Side-chain replacements in a minibinder for FliJ

The target is the flagellar export protein FliJ from Hyphomonas.

Target sequence: MLKADQTLSRIVALKRQKAEQSLALMQASLRQSREKLVELETELARANDIGLDFEMLKLANQNGHIRRMLHDMERVRGEIAIIEGRLEDAREALKQILMSEDELSRINVARRSA

Starting binder sequence: NKIVKEAWKLAKEVLEGVDNTDEETFISQMERLISFLERQIKKIKKDGDDDDEEADGEEEELQTLLKIAQKILESVQKQKKKKR

Backbone model:
């Protein structure tokens, strides 16, 4: 067993672990943001339970409630878009690490078989 | 992303504009919003036959807006019928 081979294997495994942890954190953030959006949807859906009519909707708009709800939904949508972009980048980075790990494994097997 | 921004802009215009319109006009505007959202969702499904993760997020956002618009319109129309 070569120390250089063992050290390189540990370095690649650490990189993989960090990439997997980063991906998991972004996935959790995405879930939380999507849950916030569902909560806002649910709040608006309560309109049917209270018998929302045209005049009540006018009142909700006049007191700024509609504007705040739409602003919050737009903000959460923006957060989701940012997280989705970062998640795509993290998935590509992990893919490159896994490809490098697989290439290293094939090289090490071939050298030992020769 | 551009389609979602346009849908959001239209939804804001209709809902925040409720103070400046009568009930019949508001209902018509909501019906137009719903038709717009339905068309955009259909377009995304047609173009999303690739593994396009952005398209999935866009569709989810449009479906959320559609559901909200439908629930508000349903409630307003139901209460309008009760006034008779």
């Amino acid at each position: 067993m070569l120390k250089a081979d063992q050290t390189l294997s540990r370095i690649v495994a650490l990189k993989r672990q960090k990439a997997e942890q980063s991906l998991a954190l972004m996935q959790a953030s995405l879930r939380q943001s999507r849950e916030k959006l569902v909560e806002l949807e649910t709040e608006l859906a309560r309109a049917n339970d209270i018998g929302l009519d045209f005049e009540m909707l006018k009142l909700a708009n006049q007191n700024g409630h509609i504007r705040r709800m739409l602003h919050d939904m737009e903000r959460v949508r923006g957060e989701i878009a940012i997280i989705e972009g970062r998640l795509e980048d993290a998935r590509e980075a992990l893919k490159q690490i896994l490809m490098s790990e697989d290439e290293l494994s094939r090289i090490n097997v071939a050298r030992r078989s020769a | 992303n551009k389609i979602v921004k346009e849908a959001w802009k239209l939804a804001k215009e209709v809902l925040e504009g409720v103070d400046n319109t009568d009930e019949e006009t508001f209902i018509s505007q909501m019906e137009r919003l719903i038709s717009f959202l339905e068309r955009q969702i259909k377009k995304i499904k047609k173009d999303g036959d690739d593994d396009d993760e952005e398209a999935d997020g866009e569709e989810e956002e449009l479906q959320t807006l559609l559901k909200i618009a439908q629930k508000i319109l349903e409630s307003v129309q139901k209460q309008k019928k009760k006034k008779r």

All structures and effects described here are computed predictions, and none has been measured experimentally.

1. Predicted binding by the L15M/I72F mutant trails that of the starting design, which remains the template for further replacements. In binder helix 1, Met15 trades the original contact with target Leu70 for Leu57 and Ile66. In helix 3, Phe72 reaches target Leu44 and Leu52, whereas isoleucine only grazed Leu57. Binder Ser75 loses its packing against target Asn48, so the new hydrophobic contacts may disturb the surrounding fit.

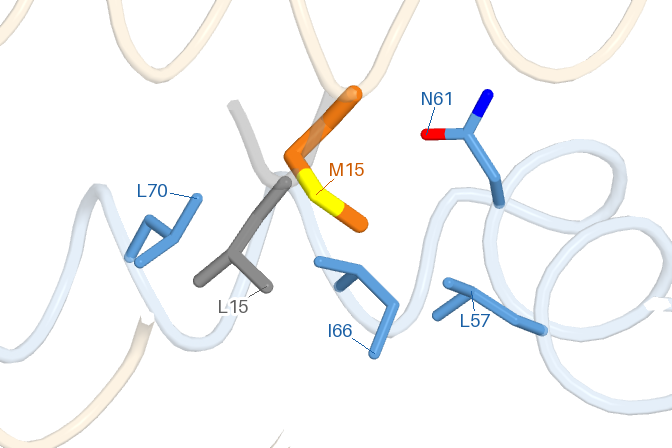
L15M near target Leu57, Asn61, Ile66 and Leu70, with the old side chain gray, the new one orange and target residues blue. Dashes in these pictures mark polar contacts in a single prediction; the text follows the consensus of the predictions, so the two can differ.

2. E16R/T21L/S75A probably gives a worse binder. The mutant has no reliably modelled pose. In the template, Glu16 contacts target Asn61 and Leu70, loop residue Thr21 skims Phe54 and Lys58, and Ser75 hydrogen-bonds to the Leu52 backbone. The responsible replacement cannot be identified.

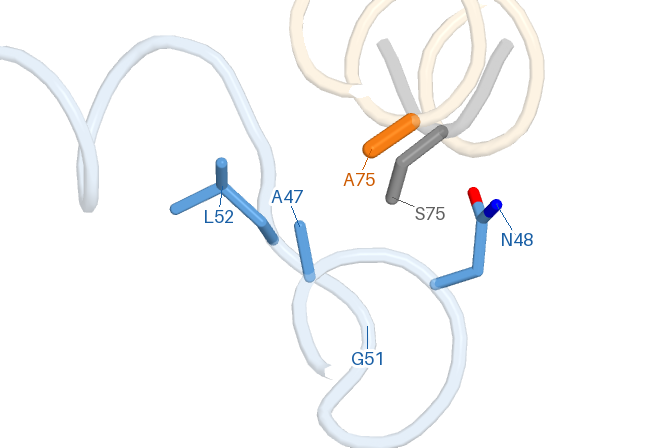
S75A beside target Ala47, Asn48, Gly51 and Leu52.

3. The model suggests that V4L/I72N severely hinders recognition of the target. No dependable pose emerges. Binder Val4 and Ile72 make only glancing contacts, with target Arg77 and Leu57 respectively, which do not explain so large a loss. A polar asparagine may be poorly suited to the hydrophobic surroundings of position 72.

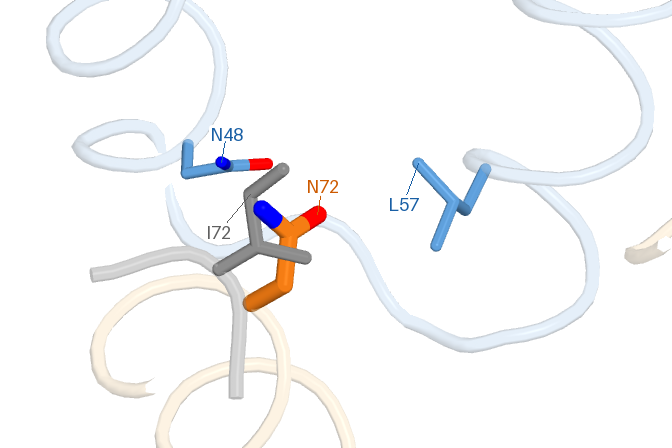
I72N near target Asn48 and Leu57.

4. Against the target, the D19N/E61T mutant is predicted to perform better than the template, and it takes over that role. Loop residue 19 exchanges a hydrogen bond with target Asn61 for packing against Lys58 and Gln62. In helix 3, Thr61 hydrogen-bonds to target Arg77, against which glutamate merely packed. That arginine also gains a backbone hydrogen bond with binder Gly57 and a salt bridge with binder Glu60. This network plausibly outweighs the lost salt bridge between binder Lys67 and target Glu41.

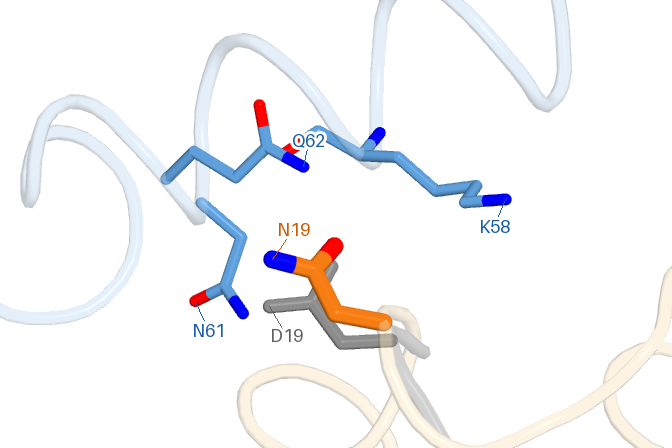
D19N among target Lys58, Asn61 and Gln62.

5. T61L/S75L is thought to leave the binder far less able to bind the target. Leu61 packs against target Arg77 but cannot supply threonine's hydrogen bond, and that arginine's bonds with binder Gly57 and Glu60 disappear. Leu75 still touches target Asn48 and Leu52 but forfeits serine's hydrogen bonds. Both lost polar contacts and excess bulk may contribute.

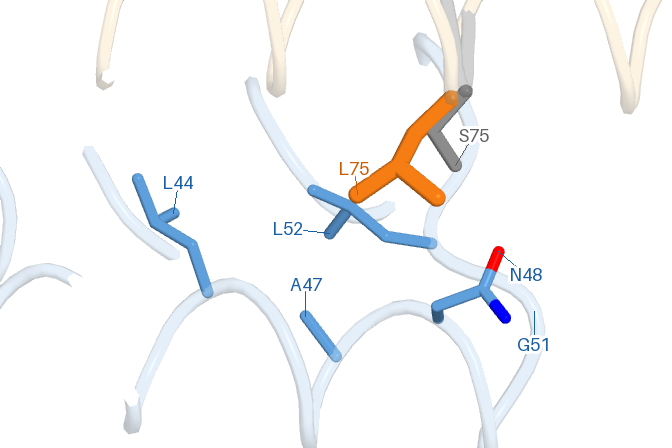
S75L near target Leu44, Ala47, Asn48 and Leu52.

6. Predicted binding by the K12Y/E74D mutant resembles that of the template, which is retained. In helix 1, Tyr12 keeps the packing against target Leu70 and replaces lysine's salt bridge to target Glu74 with hydrogen bonds to that residue and the His71 backbone. The binder's shortened Asp74 loses its hydrogen bond to target Asn48, so gains and losses may cancel.

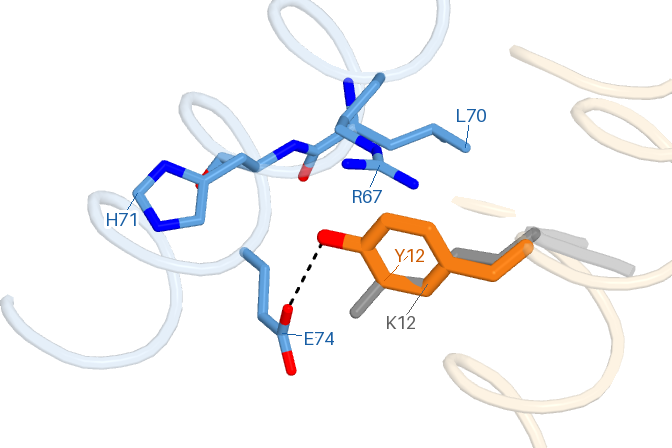
K12Y near target Arg67, Leu70, His71 and Glu74.

7. E16R/E23D/Q79K probably gives a much worse binder, and it is set aside. Its pose is too uncertain to interpret. In the template, Glu16 forms a salt bridge with target Arg67, Glu23 in helix 2 rests on Phe54, and Gln79 lies against loop residues Gly51 and Asp53. Charge reversal opposite target Arg67 is one plausible cause.

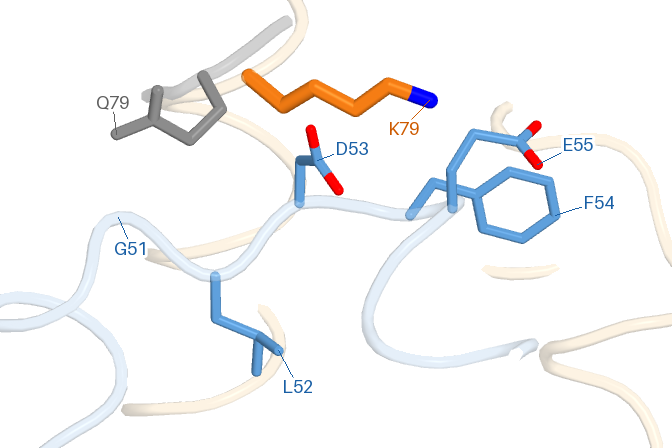
Q79K, overlaid on the template's pose, beside target Gly51, Leu52, Asp53 and Phe54.

8. The model suggests that G57T/E74D/S75A has little effect on recognition, so the template stands. Thr57 adds a side chain to helix 3 that packs against target Ala81 and hydrogen-bonds to Glu84, in place of glycine's backbone bond to Arg77. Binder Asp74 and Ala75 both give up hydrogen bonds around target Asn48, perhaps offsetting that addition.

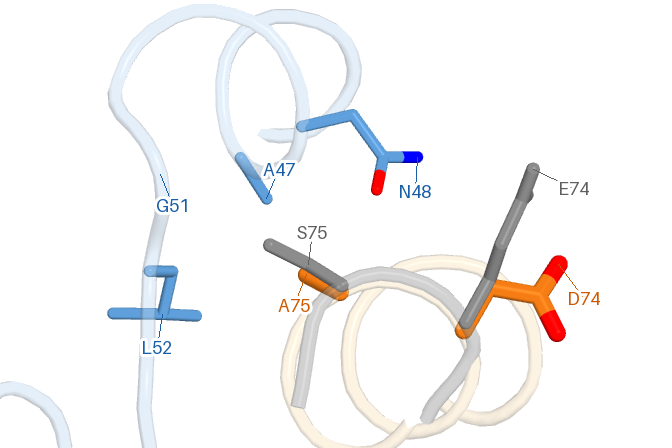
S75A and E74D beside target Ala47, Asn48, Gly51 and Leu52.

9. The S75A/K83R mutant is expected to perform on par with the template and is not adopted. Ala75 stays against target Ala47 and Asn48 without serine's hydrogen bonds, while Arg83, like lysine, scarcely reaches target Asp53. The hydroxyl at binder position 75 therefore appears dispensable.

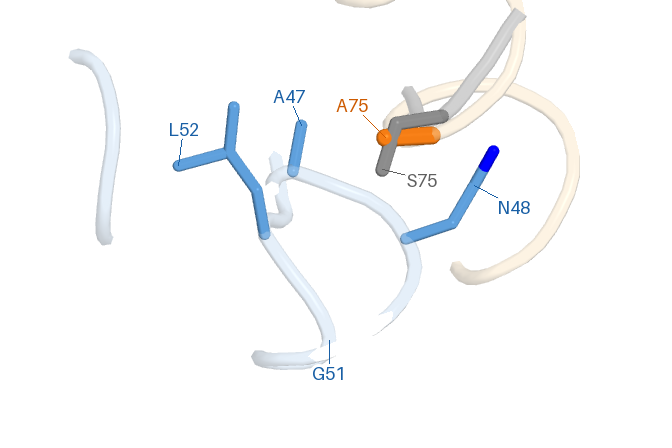
S75A near target Ala47, Asn48 and Leu52.

10. E16R/V18S is thought to leave the binder less able to bind the target, and it is dropped. Arg16 faces the like charge of target Arg67, where glutamate formed a salt bridge. Ser18 hydrogen-bonds to target Asn61 but loses valine's packing against Lys58 and offers less nonpolar surface to Phe54 and Leu57. All mutants so far carrying E16R fare worse, consistent with repulsion, although it never occurs alone.

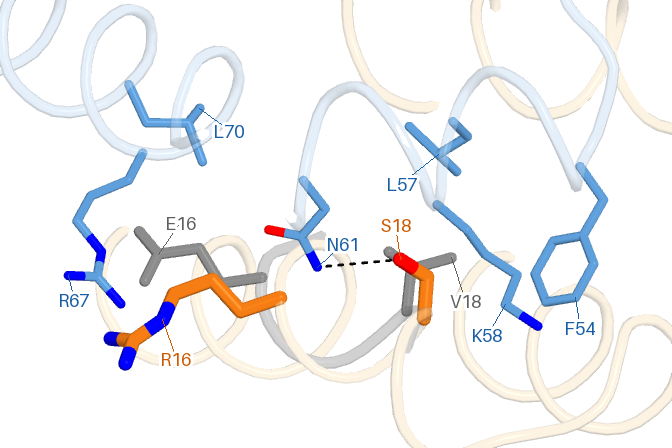
V18S and E16R facing target Phe54, Leu57, Asn61 and Arg67.

11. Predicted binding by the S28Q/K67F/S75A mutant surpasses that of the template, and all three replacements are carried forward. Position 28 in helix 2 makes no persistent target contact with either side chain, and Ala75 preserves serine's packing. Phe67 lies against target Glu41 and Leu44, where the template's lysine had no stable partner. Binder Ile68 and Lys71 also gain contacts with target Leu70 and Leu44, respectively. Broader nonpolar packing is a likely explanation, though the phenylalanine's share is not isolated.

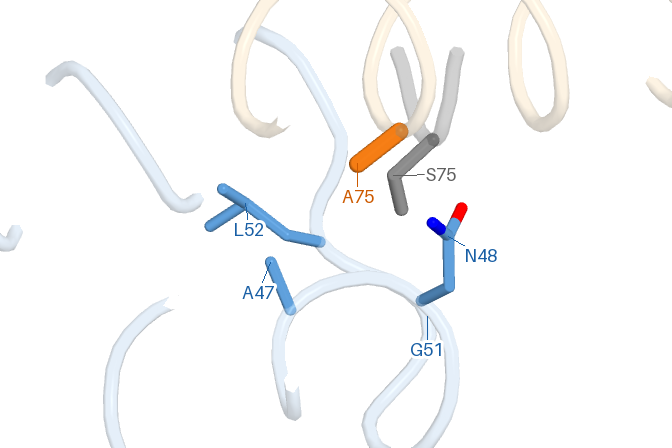
S75A against target Ala47, Asn48 and Leu52.

12. E53V/G57T probably gives a better binder, which becomes the template. In helix 3, Val53 keeps the packing against target Glu88 while removing a negative charge beside it. Thr57 again meets target Ala81 and hydrogen-bonds to Glu84. Neutral side chains seem to suit this acidic stretch, although G57T brought no net gain in mutant 8.

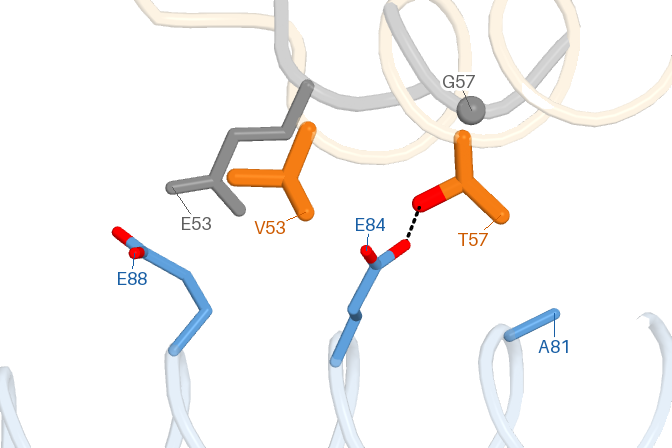
G57T and E53V opposite target Ala81, Glu84 and Glu88.

13. The model suggests that F26A/F67W greatly hinders recognition, and neither replacement is kept. No reliable pose is obtained. Alanine removes the helix 2 ring that covered target Phe54 and Leu57, while tryptophan enlarges the ring beside target Glu41 and Leu44. A cavity, crowding or both could be responsible.

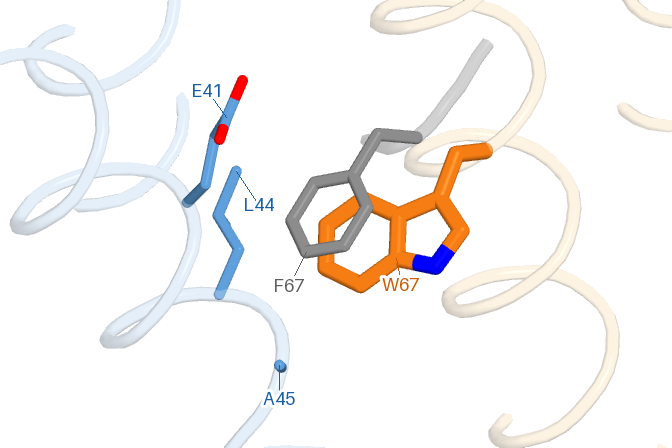
F67W near target Glu41, Leu44 and Ala45.

14. The T57S/F67L/A75S mutant is predicted to perform worse than the template, which is retained. Ser57 only brushes target Ala81 and Glu84, and Leu67 fails to hold the ring's contacts with Glu41 and Leu44. Ser75 regains a hydrogen bond to the target Leu52 backbone but no longer packs against Ala47 or Asn48. Binder Ile68, Lys71 and Ile72 also lose contacts, suggesting a general loosening of helix 3 against the target.

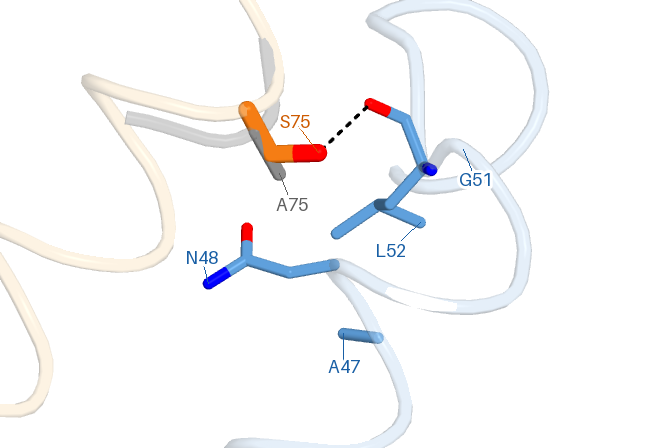
A75S beside target Ala47, Asn48, Gly51 and Leu52.

15. K12Y/K71V is thought to leave the binder better able to bind the target, and this mutant becomes the template. Tyr12 packs against target Leu70 and His71, with hydrogen bonds to the His71 backbone and Glu74. Val71 keeps lysine's contact with target Leu44 using a compact, uncharged side chain. Binder Thr64, Ile68 and Lys83 gain contacts with target Arg77, Met69 and Asp53, respectively. Since K12Y was neutral alongside E74D, the gain may come from valine or from the combination.

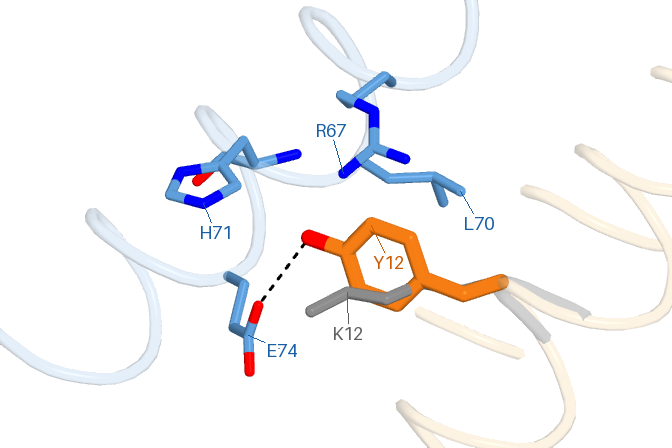
K12Y among target Arg67, Leu70, His71 and Glu74.

16. Predicted binding by the V18I/E60R/V71Q mutant trails that of the template, so it is discarded. Ile18 touches the same target residues as valine, and Gln71 adds hydrogen bonds to target Asn48. Arg60, however, loses glutamate's salt bridges to target Arg34 and Arg77, and binder Thr64 loses its hydrogen bond to the latter. Charge reversal at this basic site is the likeliest cause.

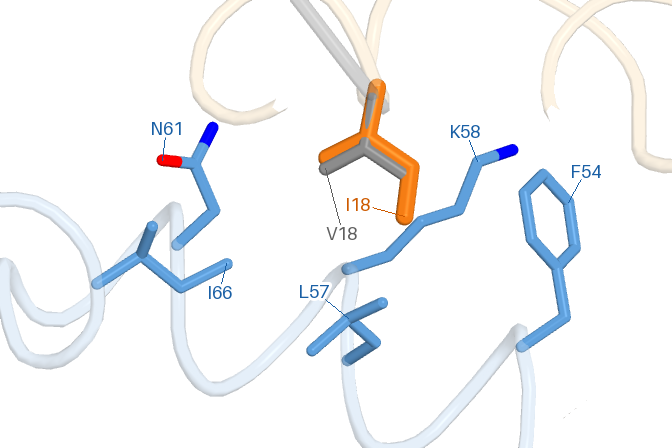
V18I near target Phe54, Leu57, Lys58 and Asn61.

17. T21V/E24D is probably a neutral change, and the template stands. Loop residue 21 only grazes target Phe54 as either threonine or valine, and position 24 in helix 2 has no lasting target contact with either acid.

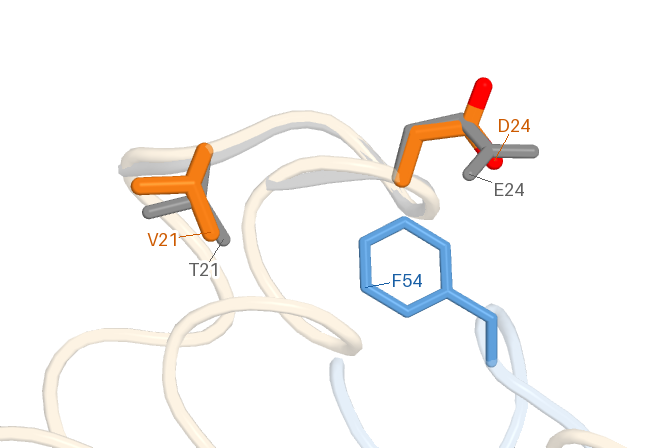
T21V and E24D near target Phe54.

The best design overall is mutant 15, which carries K12Y/D19N/S28Q/E53V/G57T/E61T/K67F/K71V/S75A. It has a confidently modelled interface and is predicted to bind far better than the starting design.

Final binder sequence: NKIVKEAWKLAYEVLEGVNNTDEETFIQQMERLISFLERQIKKIKKDGDDDDVEADTEEETLQTLLFIAQVILEAVQKQKKKKR

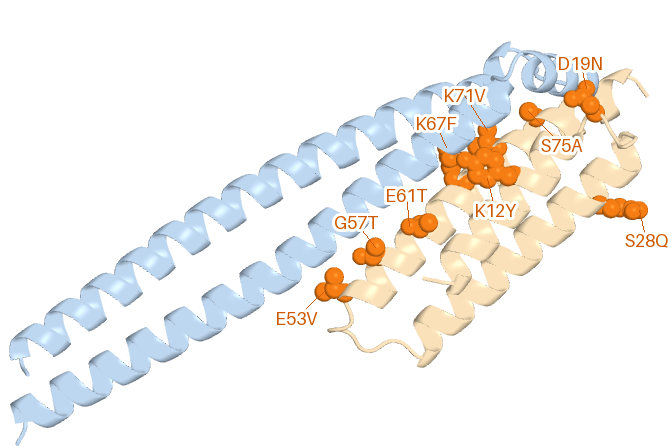
The final complex, with the target pale blue, the binder pale orange and side chains that differ from the start shown as orange spheres.

The predictions favor nonpolar coverage of FliJ's hydrophobic surface. Binder Val18 and Phe26 cover target Phe54 and Leu57, while Trp8, Tyr12, Leu15 and Ile68 cover the stretch from Met69 to Glu74. Binder Phe67, Val71 and Ile72 gather around target Leu44, and a small residue at position 75 suits Asn48 and Leu52.

Around this core, the predictions favor glutamates at binder position 16, facing target Arg67, and position 60, facing Arg34 and Arg77. Uncharged Val53 and Thr57 suit target Glu84 and Glu88, and threonines at 61 and 64 can offer hydrogen bonds to Arg77. Replacements to avoid, with the caution that each was tried only in combination, are arginine at 16 or 60, serine at 18, alanine at 26, leucine at 61 or 75, leucine or tryptophan at 67, and asparagine or phenylalanine at 72.